The difficulty at this site was a cluster of exposed aromatic rings with charged and polar groups close by. A binder had to cover the greasy rings while giving the polar neighbors suitable partners, all within a surface where one oversized side chain might hold the two proteins apart.

The target was a nucleotidyltransferase family protein from Brevundimonas, a family whose members transfer nucleotides onto other molecules. The binder was a nanobody, a single antibody domain that usually makes contact through three loops, CDR1 to CDR3, held by a framework. Numbering ran sequentially along each chain shown.

Target sequence: MAATLTRPLLRDQALTRLRDLESRLRQMGIVSLFLFGSTARDEAGPDSDVDLFGDLDPERHFGFAYFGLSGEIGDLIGQKVDFMSRESLHPMLKDRIIASGVRVF

Starting binder: QVQLQESGGGLVQAGGSLRLSCAASGNIFSLSAMGWYRQAPGKEREFVAAINSRGRTNYADSVKGRFTISRDNAKNTVYLQMNSLKPEDTAVYYCASEYEGYWGQGTQVTVSS

Folding the sequences together gives this model.
């Protein structure tokens, strides 16, 4: 069980799984999605999260459900995911992360 | 059994600041997201801010840049620092846990113009 969850994805594998889920992820209120970090560079190790950022539907109020998005996306793609809204990106790193992000949709 | 106790509300002039506190009893605090909702008279309760067990935060658009949520796990306490207060921030503020059924009794914040 745990060994399956530690297998890293290649960038293109992650993009393919996430793009196949676009309508499901939009239904969850995610209106744009970007891959970044080690997975986007094909440098992911066994313990790497799949790092994502995106924009959320401004008409939706996520409340506590916001914190569940990482787990839900992770369950859908079979990997540990770290999702943050664009506005939640660390201020010192935000511009670099946005510039290096690979658009999923 | 988890109990949530809010404090720190009061009357303040527009542009002023208040710091709300929420003390939690029990061990649910360290394992759950905590947050604040508010309810003005005659309106639905609305989300204000939340902070998860790892310290990540989420804010309603109406308070971003003005309010800061933080937590002190050693004291089982979550805080809401409210700056640049506006009359439309007037409401009863409730501390909440992400688990259903855990709400505080509320603390009144009144912002006068």
């Amino acid at each position: 069980m745990a060994a399956t969850l530690t297998r890293p994805l290649l960038r293109d594998q992650a993009l393919t799984r996430l793009r196949d889920l676009e309508s499901r992820l939009r239904q969850m209120g995610i209106v744009s999605l970007f891959l970044f970090g080690s997975t986007a560079r094909d440098e992911a190790g066994p313990d790497s999260d799949v790092d994502l950022f995106g924009d959320l539907d401004p008409e939706r109020h996520f409340g506590f459900a916001y914190f569940g998005l990482s787990g839900e996306i992770g369950d859908l793609i079979g990997q540990k995911v770290d999702f943050m809204s664009r506005e939640s990106l660390h201020p010192m790193l935000k511009d670099r992360i946005i510039a290096s992000g690979v658009r999923v949709f | 059994q988890v109990q949530l106790q809010e404090s720190g509300g009061g009357l303040v002039q527009a542009g002023g600041s208040l710091r709300l506190s929420c003390a939690a009893s029990g061990n649910i605090f360290s394992l759950s997201a905590m947050g604040w909702y508010r309810q003005a008279p005659g309106k639905e309760r609305e989300f204000v801010a939340a902070i998860n067990s790892r310290g990540r935060t989420n804010y309603a658009d109406s308070v971003k840049g003005r309010f800061t949520i933080s937590r002190d796990n050693a004291k089982n306490t979550v805080y809401l620092q409210m700056n640049s207060l506006k009359p439309e921030d007037t409401a009863v503020y409730y501390c909440a846990s992400e688990y259903e059924g855990y709400w505080g009794q509320g603390t009144q914040v009144t912002v006068s113009s």

The target patch centered on F64, Y66 and F67 in a helix, with F62 and G63 in the loop before it, F83 and M84 in a strand, and E87 and S88 in another helix. Nothing here was measured: the structures were modelled, and each change in binding reflected how a structure prediction model rated that variant's interface. For the starting binder, the model settled on no reliable placement. Each step below was compared with the incumbent, the best design so far.

## Step 1: positions 34 and 56

Relative to the incumbent, M34->W/R56->Y was predicted to weaken the association with the target. The mutations put a large aromatic in CDR1 and exchanged a positive charge in CDR2 for another aromatic. Neither the old nor the new binder was placed reliably, so no contacts could explain the loss. The incumbent stayed.

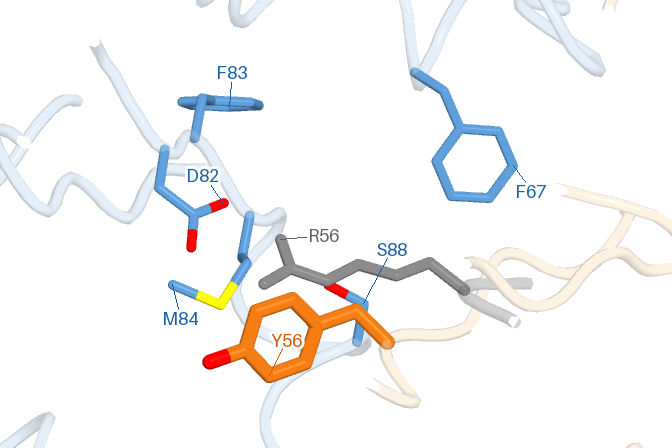
R56->Y near target residues F67, D82, F83, M84 and S88, with the old side chain in gray, the new one in orange and the target's residues in blue. Throughout, dashed lines are the polar contacts of just the one model drawn; only those that persist from model to model count as bonds in the text.

## Step 2: positions 51 and 98

When I51->F/E98->K was introduced into the incumbent, predicted binding declined. The first mutation enlarged a greasy CDR2 residue; the second reversed a charge in CDR3. Again the model offered no dependable pose before or after, and the cause remained open. The incumbent stayed.

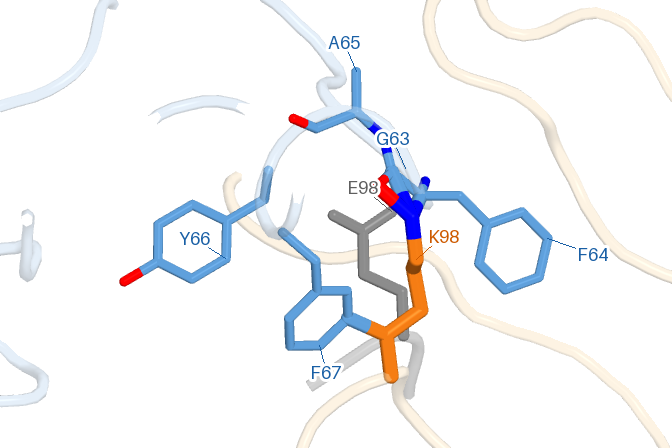
E98->K near target residues G63, F64, Y66 and F67, with the old binder laid onto the new pose.

## Step 3: positions 56, 57 and 97

The likely effect of R56->D/T57->W/S97->T was that predicted binding got much stronger. A trustworthy pose now appeared. In CDR2, the backbone of W57 hydrogen-bonded to the target's S88 and its side chain lay against the same residue, while D56 grazed F67 and M84. In CDR3, T97 brushed F64. The broad tryptophan ring probably helped by adding contact surface, but the three mutations were never separated. All three were carried forward.

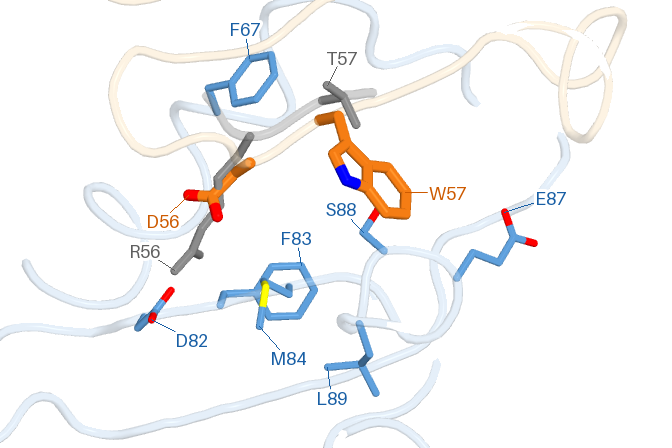
T57->W and R56->D near target residues F67, D82, M84, E87 and S88.

## Step 4: positions 35, 50 and 97

Introduced into the incumbent, G35->S/A50->M/T97->D produced a large predicted loss in binding to the target. Before, A50 in CDR2 had rested against F64 and F67, while G35 in CDR1 and T97 had touched F64 lightly. Afterward, no reliable pose remained. Added bulk beside the rings was a plausible cause, though the trio could not be untangled. The incumbent stayed.

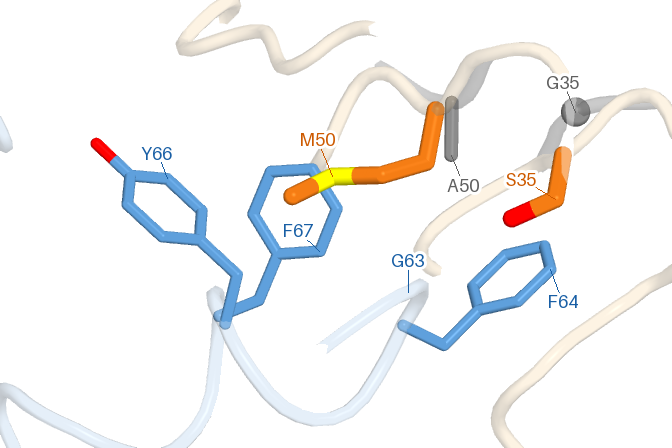
A50->M and G35->S near target residues F64 and F67, with the variant laid onto the earlier design's pose.

## Step 5: positions 33 and 58

The A33->L/N58->Y variant of the binder was predicted to lose a great deal of affinity. A33 in CDR1 had sat against F64 and F67. N58 in CDR2 had contacted Y66 and F67, and its side chain had hydrogen-bonded to the backbone of G63. The confident pose vanished with both mutations. Each put a larger side chain into an occupied spot, so crowding was a reasonable suspicion for either. The incumbent stayed.

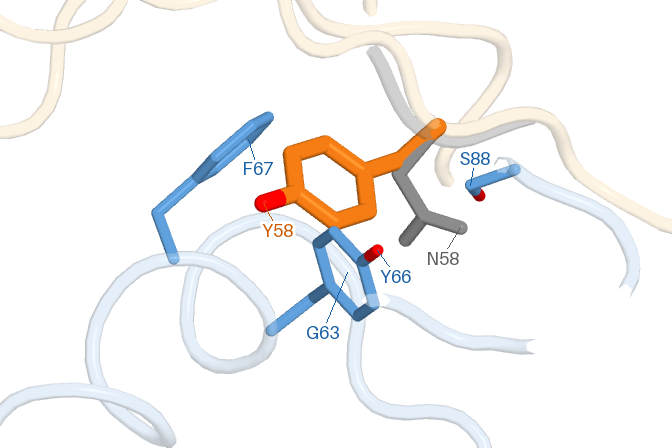
N58->Y near target residues G63, Y66 and F67, with the variant laid onto the earlier design's pose.

## Step 6: positions 35 and 56

The predicted binding call for G35->R/D56->E against the target was a large loss. G35 had only skimmed F64, and D56 had made slight contact with F67 and M84; neither contact could be traced afterward. Glutamate kept aspartate's negative charge, whereas arginine put a long, charged side chain where there had been none. That made arginine the likelier culprit, but not a proven one. The incumbent stayed.

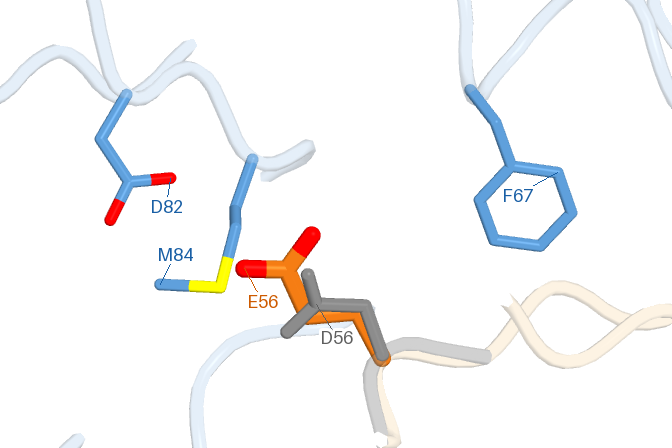
D56->E near target residues F67, D82 and M84, with the variant laid onto the earlier design's pose.

## Step 7: positions 33 and 57

Relative to the incumbent, A33->L/W57->S was predicted to weaken the association with the target severely. A33 had rested on F64 and F67; W57 had covered S88 and hydrogen-bonded to it through its backbone. With the pair in place, the model lost its dependable pose. Serine is far smaller than tryptophan and not aromatic, so lost surface may have mattered, but leucine at 33 was an equal suspect. The incumbent stayed.

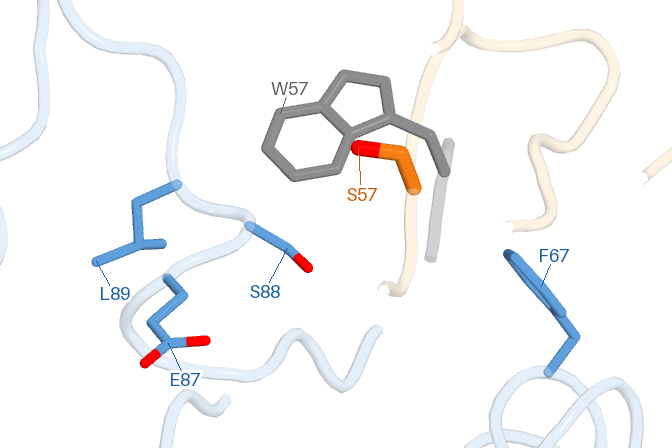
W57->S near target residues F67, E87 and S88.

## Step 8: positions 58 and 96

When N58->I/A96->V was introduced into the incumbent, predicted binding improved. I58 gave up the side-chain hydrogen bond to G63's backbone but stayed against Y66 and F67. In CDR3, V96 pressed on F64, which A96 had merely grazed. Elsewhere, D56 gained a hydrogen bond to Y66 and closer contact with Y66 and F67. Greasy side chains plausibly suited this aromatic surface, though the mutations arrived together. Both were carried forward.

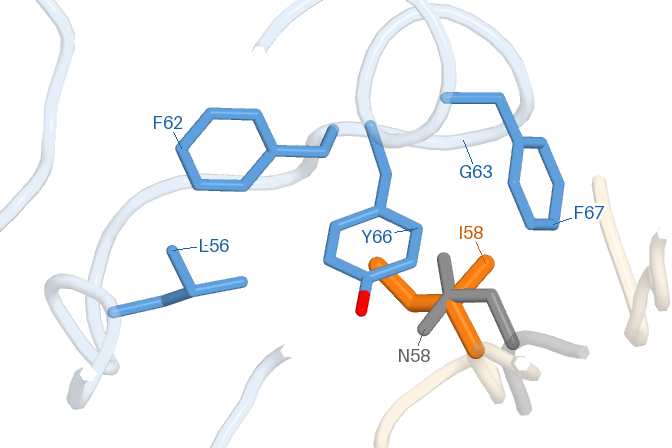
N58->I near target residues F62, G63, Y66 and F67.

## Step 9: positions 52 and 98

The likely effect of N52->L/E98->L was that predicted binding got much weaker. N52 in CDR2 had leaned on F67, and E98 in CDR3 on F64. Both contacts disappeared along with the confident pose. Two polar side chains had become greasy ones, which evidently did not guarantee a better fit against aromatic rings; the contacts did not show why. The incumbent stayed.

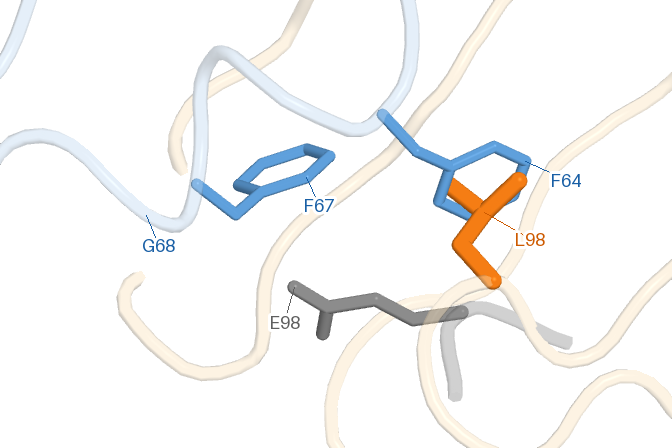
E98->L near target residues F64 and F67, with the variant laid onto the earlier design's pose.

## Step 10: positions 56 and 57

Introduced into the incumbent, D56->E/W57->F produced a predicted loss in binding to the target. D56 had hydrogen-bonded to Y66 and S88 while touching Y66, F67 and M84. E56 kept none of this and sat near the target's D82, where like charges probably repelled. F57 retained the backbone hydrogen bond and contact with S88 but lost W57's contact with E87. In the framework, F47 also came away from F64. The incumbent stayed.

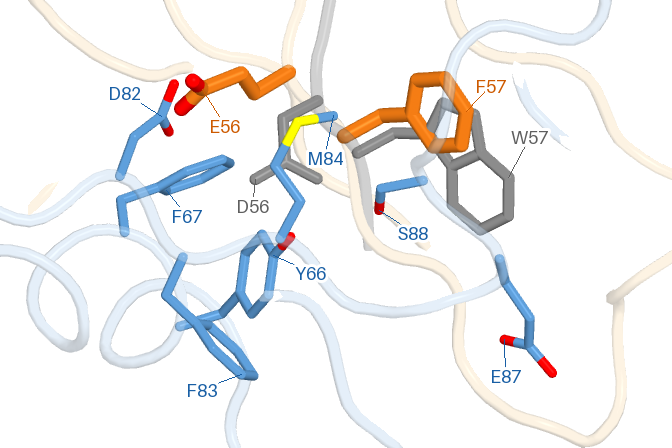
D56->E and W57->F near target residues Y66, F67, D82, M84, E87 and S88.

## Step 11: position 35

The G35->N variant of the binder was predicted to lose a great deal of affinity. This mutation stood alone, so the loss belonged to it. G35 had made only a light contact with F64, yet asparagine cost the model its reliable pose. Glycine has no side chain, and the likely problem was a lack of room for one. The incumbent stayed.

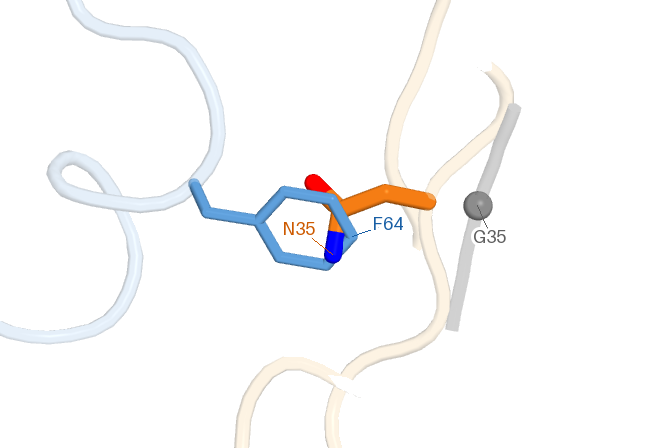
G35->N near target residue F64, with the variant laid onto the earlier design's pose.

## Step 12: position 56

The predicted binding call for D56->G against the target was a loss. Here, too, one mutation acted alone. The hydrogen bonds to Y66 and S88 went, as did the contacts with Y66 and M84, leaving a faint touch on F67. F47 also lost its contact with F64. Glycine has no side chain to replace aspartate's polar group, which plausibly explained the decline. The incumbent stayed.

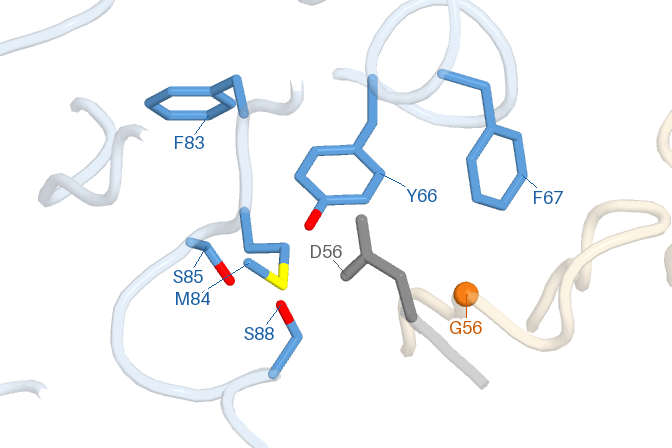
D56->G near target residues Y66, F67, M84 and S88.

## Step 13: position 35

Relative to the incumbent, G35->V was predicted to weaken the association with the target severely. G35's light touch on F64 was lost with the confident pose. Valine is greasy where asparagine is polar, yet both failed in the model, which again pointed to size as the likely obstacle. The incumbent stayed.

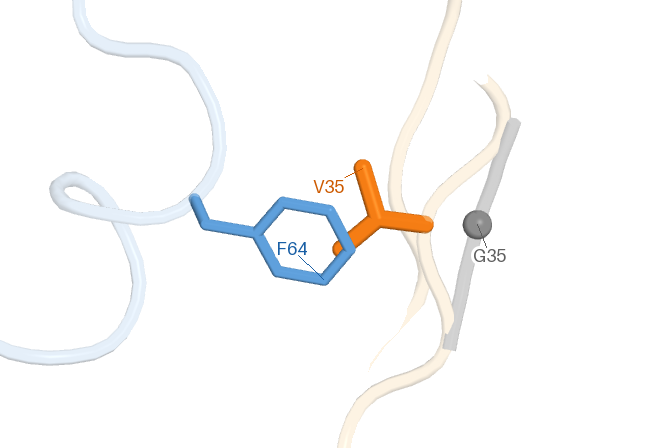
G35->V near target residue F64, with the variant laid onto the earlier design's pose.

## Step 14: positions 34, 55 and 98

When M34->I/G55->D/E98->A was introduced into the incumbent, predicted binding declined sharply. The binder moved on the target. I34 still grazed F64, and A98 touched both F64 and F67, but D55 lost G55's slight contact with S88. Y99 in CDR3 found new partners in G71, E72 and D75, while A33 left F64, F47 left G63 and D56 lost its hydrogen bond to Y66. The new contacts apparently did not repay the old ones, and no single mutation could be blamed. The incumbent stayed.

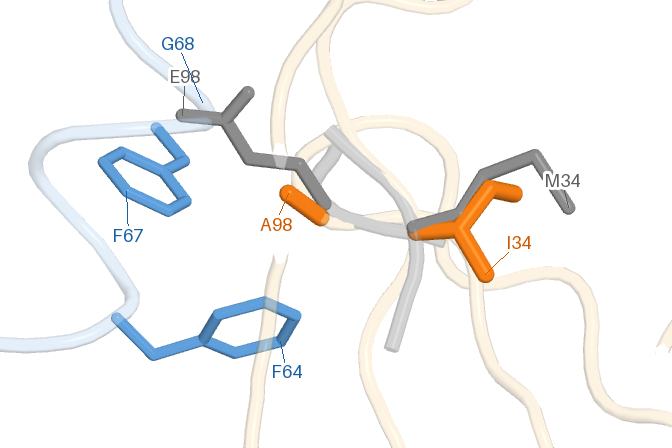
E98->A and M34->I near target residues F64 and F67, with the old binder laid onto the new pose.

## Step 15: position 51

The likely effect of I51->N was that predicted binding got stronger. The mutation replaced a greasy CDR2 side chain with a polar one, and it came alone. Both residues made the same faint contact with F67, so the contacts did not explain the gain. N51 was carried forward.

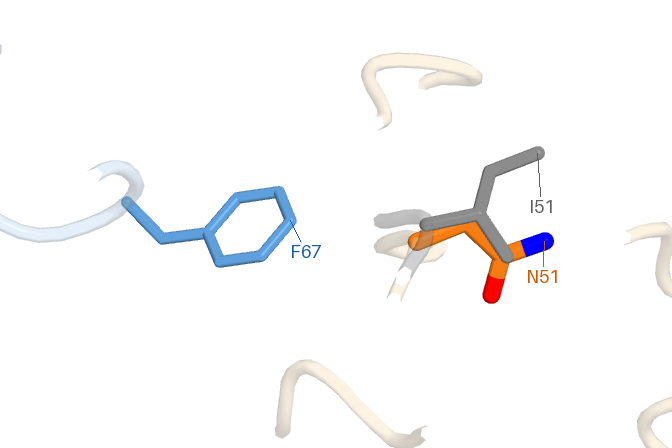
I51->N near target residue F67.

## Step 16: positions 32 and 96

Introduced into the incumbent, S32->T/V96->A produced almost no net change in predicted binding to the target. Residue 32 in CDR1 had no lasting target contact in either form, and A96 still rested on F64 as V96 had. Both swaps were small and preserved the general character of the side chain, consistent with the flat result. The incumbent stayed.

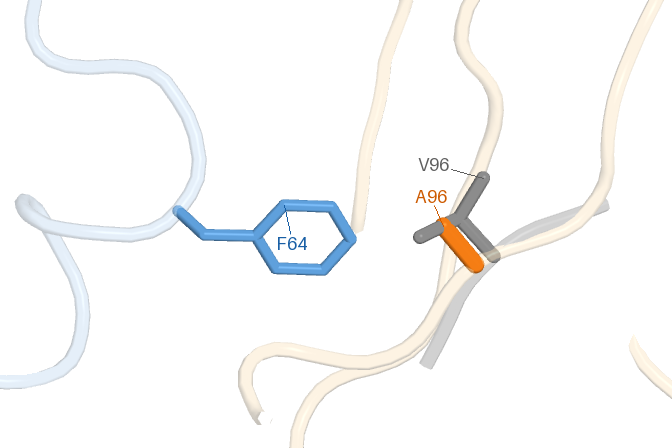
V96->A near target residue F64.

## Step 17: positions 35, 52 and 56

The G35->P/N52->L/D56->E variant of the binder was predicted to lose a great deal of affinity. At stake were G35's brush with F64, N52's contact with F67, and D56's hydrogen bonds to Y66 and S88. None survived in a dependable pose. Proline added bulk at 35, as earlier failures there had, but the other two mutations could have contributed. The incumbent stayed.

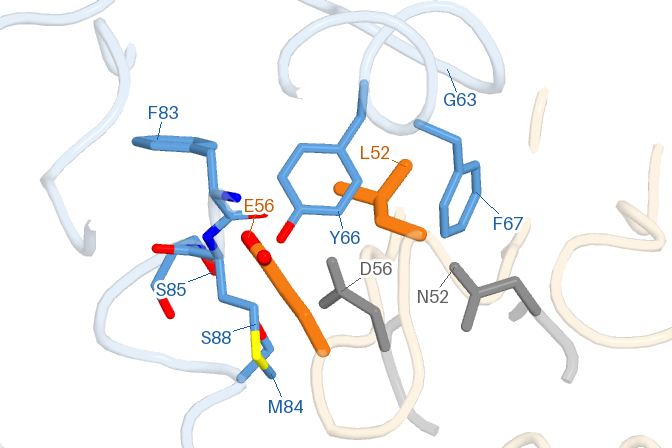
D56->E and N52->L near target residues Y66, F67, M84 and S88, with the variant laid onto the earlier design's pose.

## Step 18: positions 31, 54 and 96

The predicted binding call for L31->I/R54->S/V96->A against the target was a gain. Residue 31 in CDR1 had no stable target contact before or after, and A96 kept its place on F64. R54 in CDR2 had formed salt bridges with the target's D49 and D82, and S54 formed none. Losing an attraction between opposite charges would not by itself suggest improvement, so the contacts left this gain unexplained. All three mutations were carried forward.

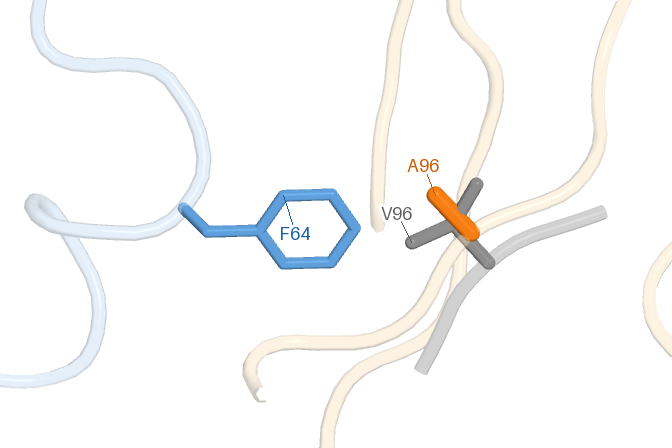
V96->A near target residue F64.

## Step 19: positions 52, 56 and 58

Relative to the incumbent, N52->R/D56->Y/I58->Y was predicted to weaken the association with the target severely. N52 had met F67, I58 had covered Y66 and F67, and D56 had hydrogen-bonded to Y66 and S88. No reliable pose survived. Three larger side chains entered neighboring positions at once, making crowding a fair inference without singling one out. The incumbent stayed.

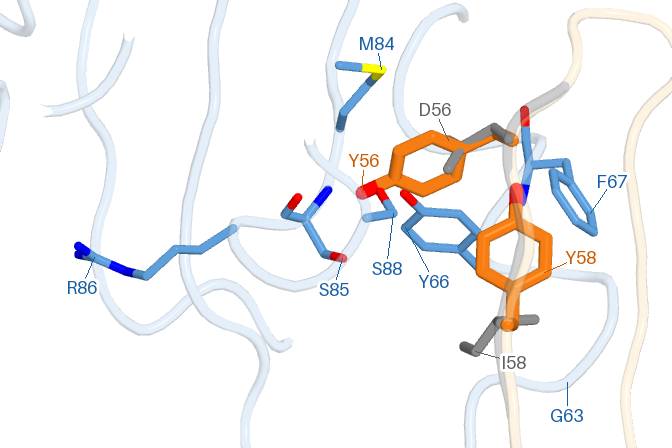
D56->Y and I58->Y near target residues Y66, F67, M84 and S88, with the variant laid onto the earlier design's pose.

## What this target wanted from a binder

The best design overall was the binder from Step 18, whose predicted binding was far stronger than the starting binder's.

Final binder: QVQLQESGGGLVQAGGSLRLSCAASGNIFSISAMGWYRQAPGKEREFVAANNSSGDWIYADSVKGRFTISRDNAKNTVYLQMNSLKPEDTAVYYCATEYEGYWGQGTQVTVSS

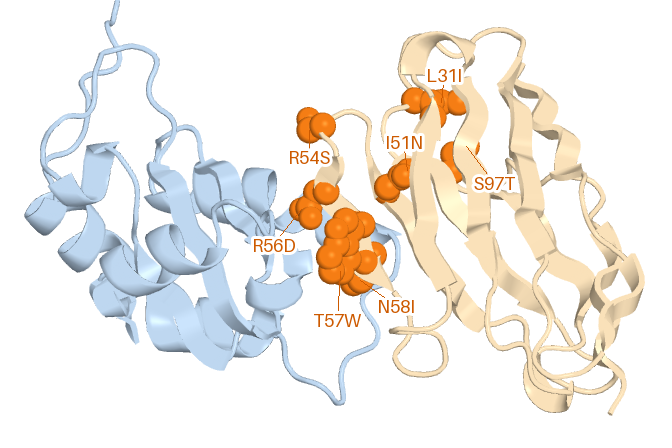
The whole final complex, with the target in pale blue, the binder in pale orange and the side chains that differ from the start as orange spheres.

The predictions favored a compact surface against F64 and F67. G35 was best left bare: asparagine and valine each failed there alone, and serine, arginine and proline failed in company. Small alanines at 33 and 50 touched both rings, and the larger replacements tried there lost badly, though always alongside other mutations. At 96, alanine served about as well as valine.

Around that core, CDR2 did most of the work. Position 56 favored aspartate, which reached Y66 and S88; glycine alone was worse, and glutamate and tyrosine appeared only in losing combinations. Position 57 favored tryptophan's broad ring over E87 and S88, and 58 favored isoleucine against Y66 and F67, with tyrosine best avoided; the evidence for both came from combined mutations. N52 and E98 were also safer kept, with the same doubt. N51 helped on its own, for no visible reason.

Y37 and F47 supported the aromatic contacts from the framework, and K64 paired its positive charge with E87, but none of the three was tested by mutation. The broadest caution was against adding bulk near F64, or assuming that one more greasy side chain or salt bridge would strengthen predicted binding.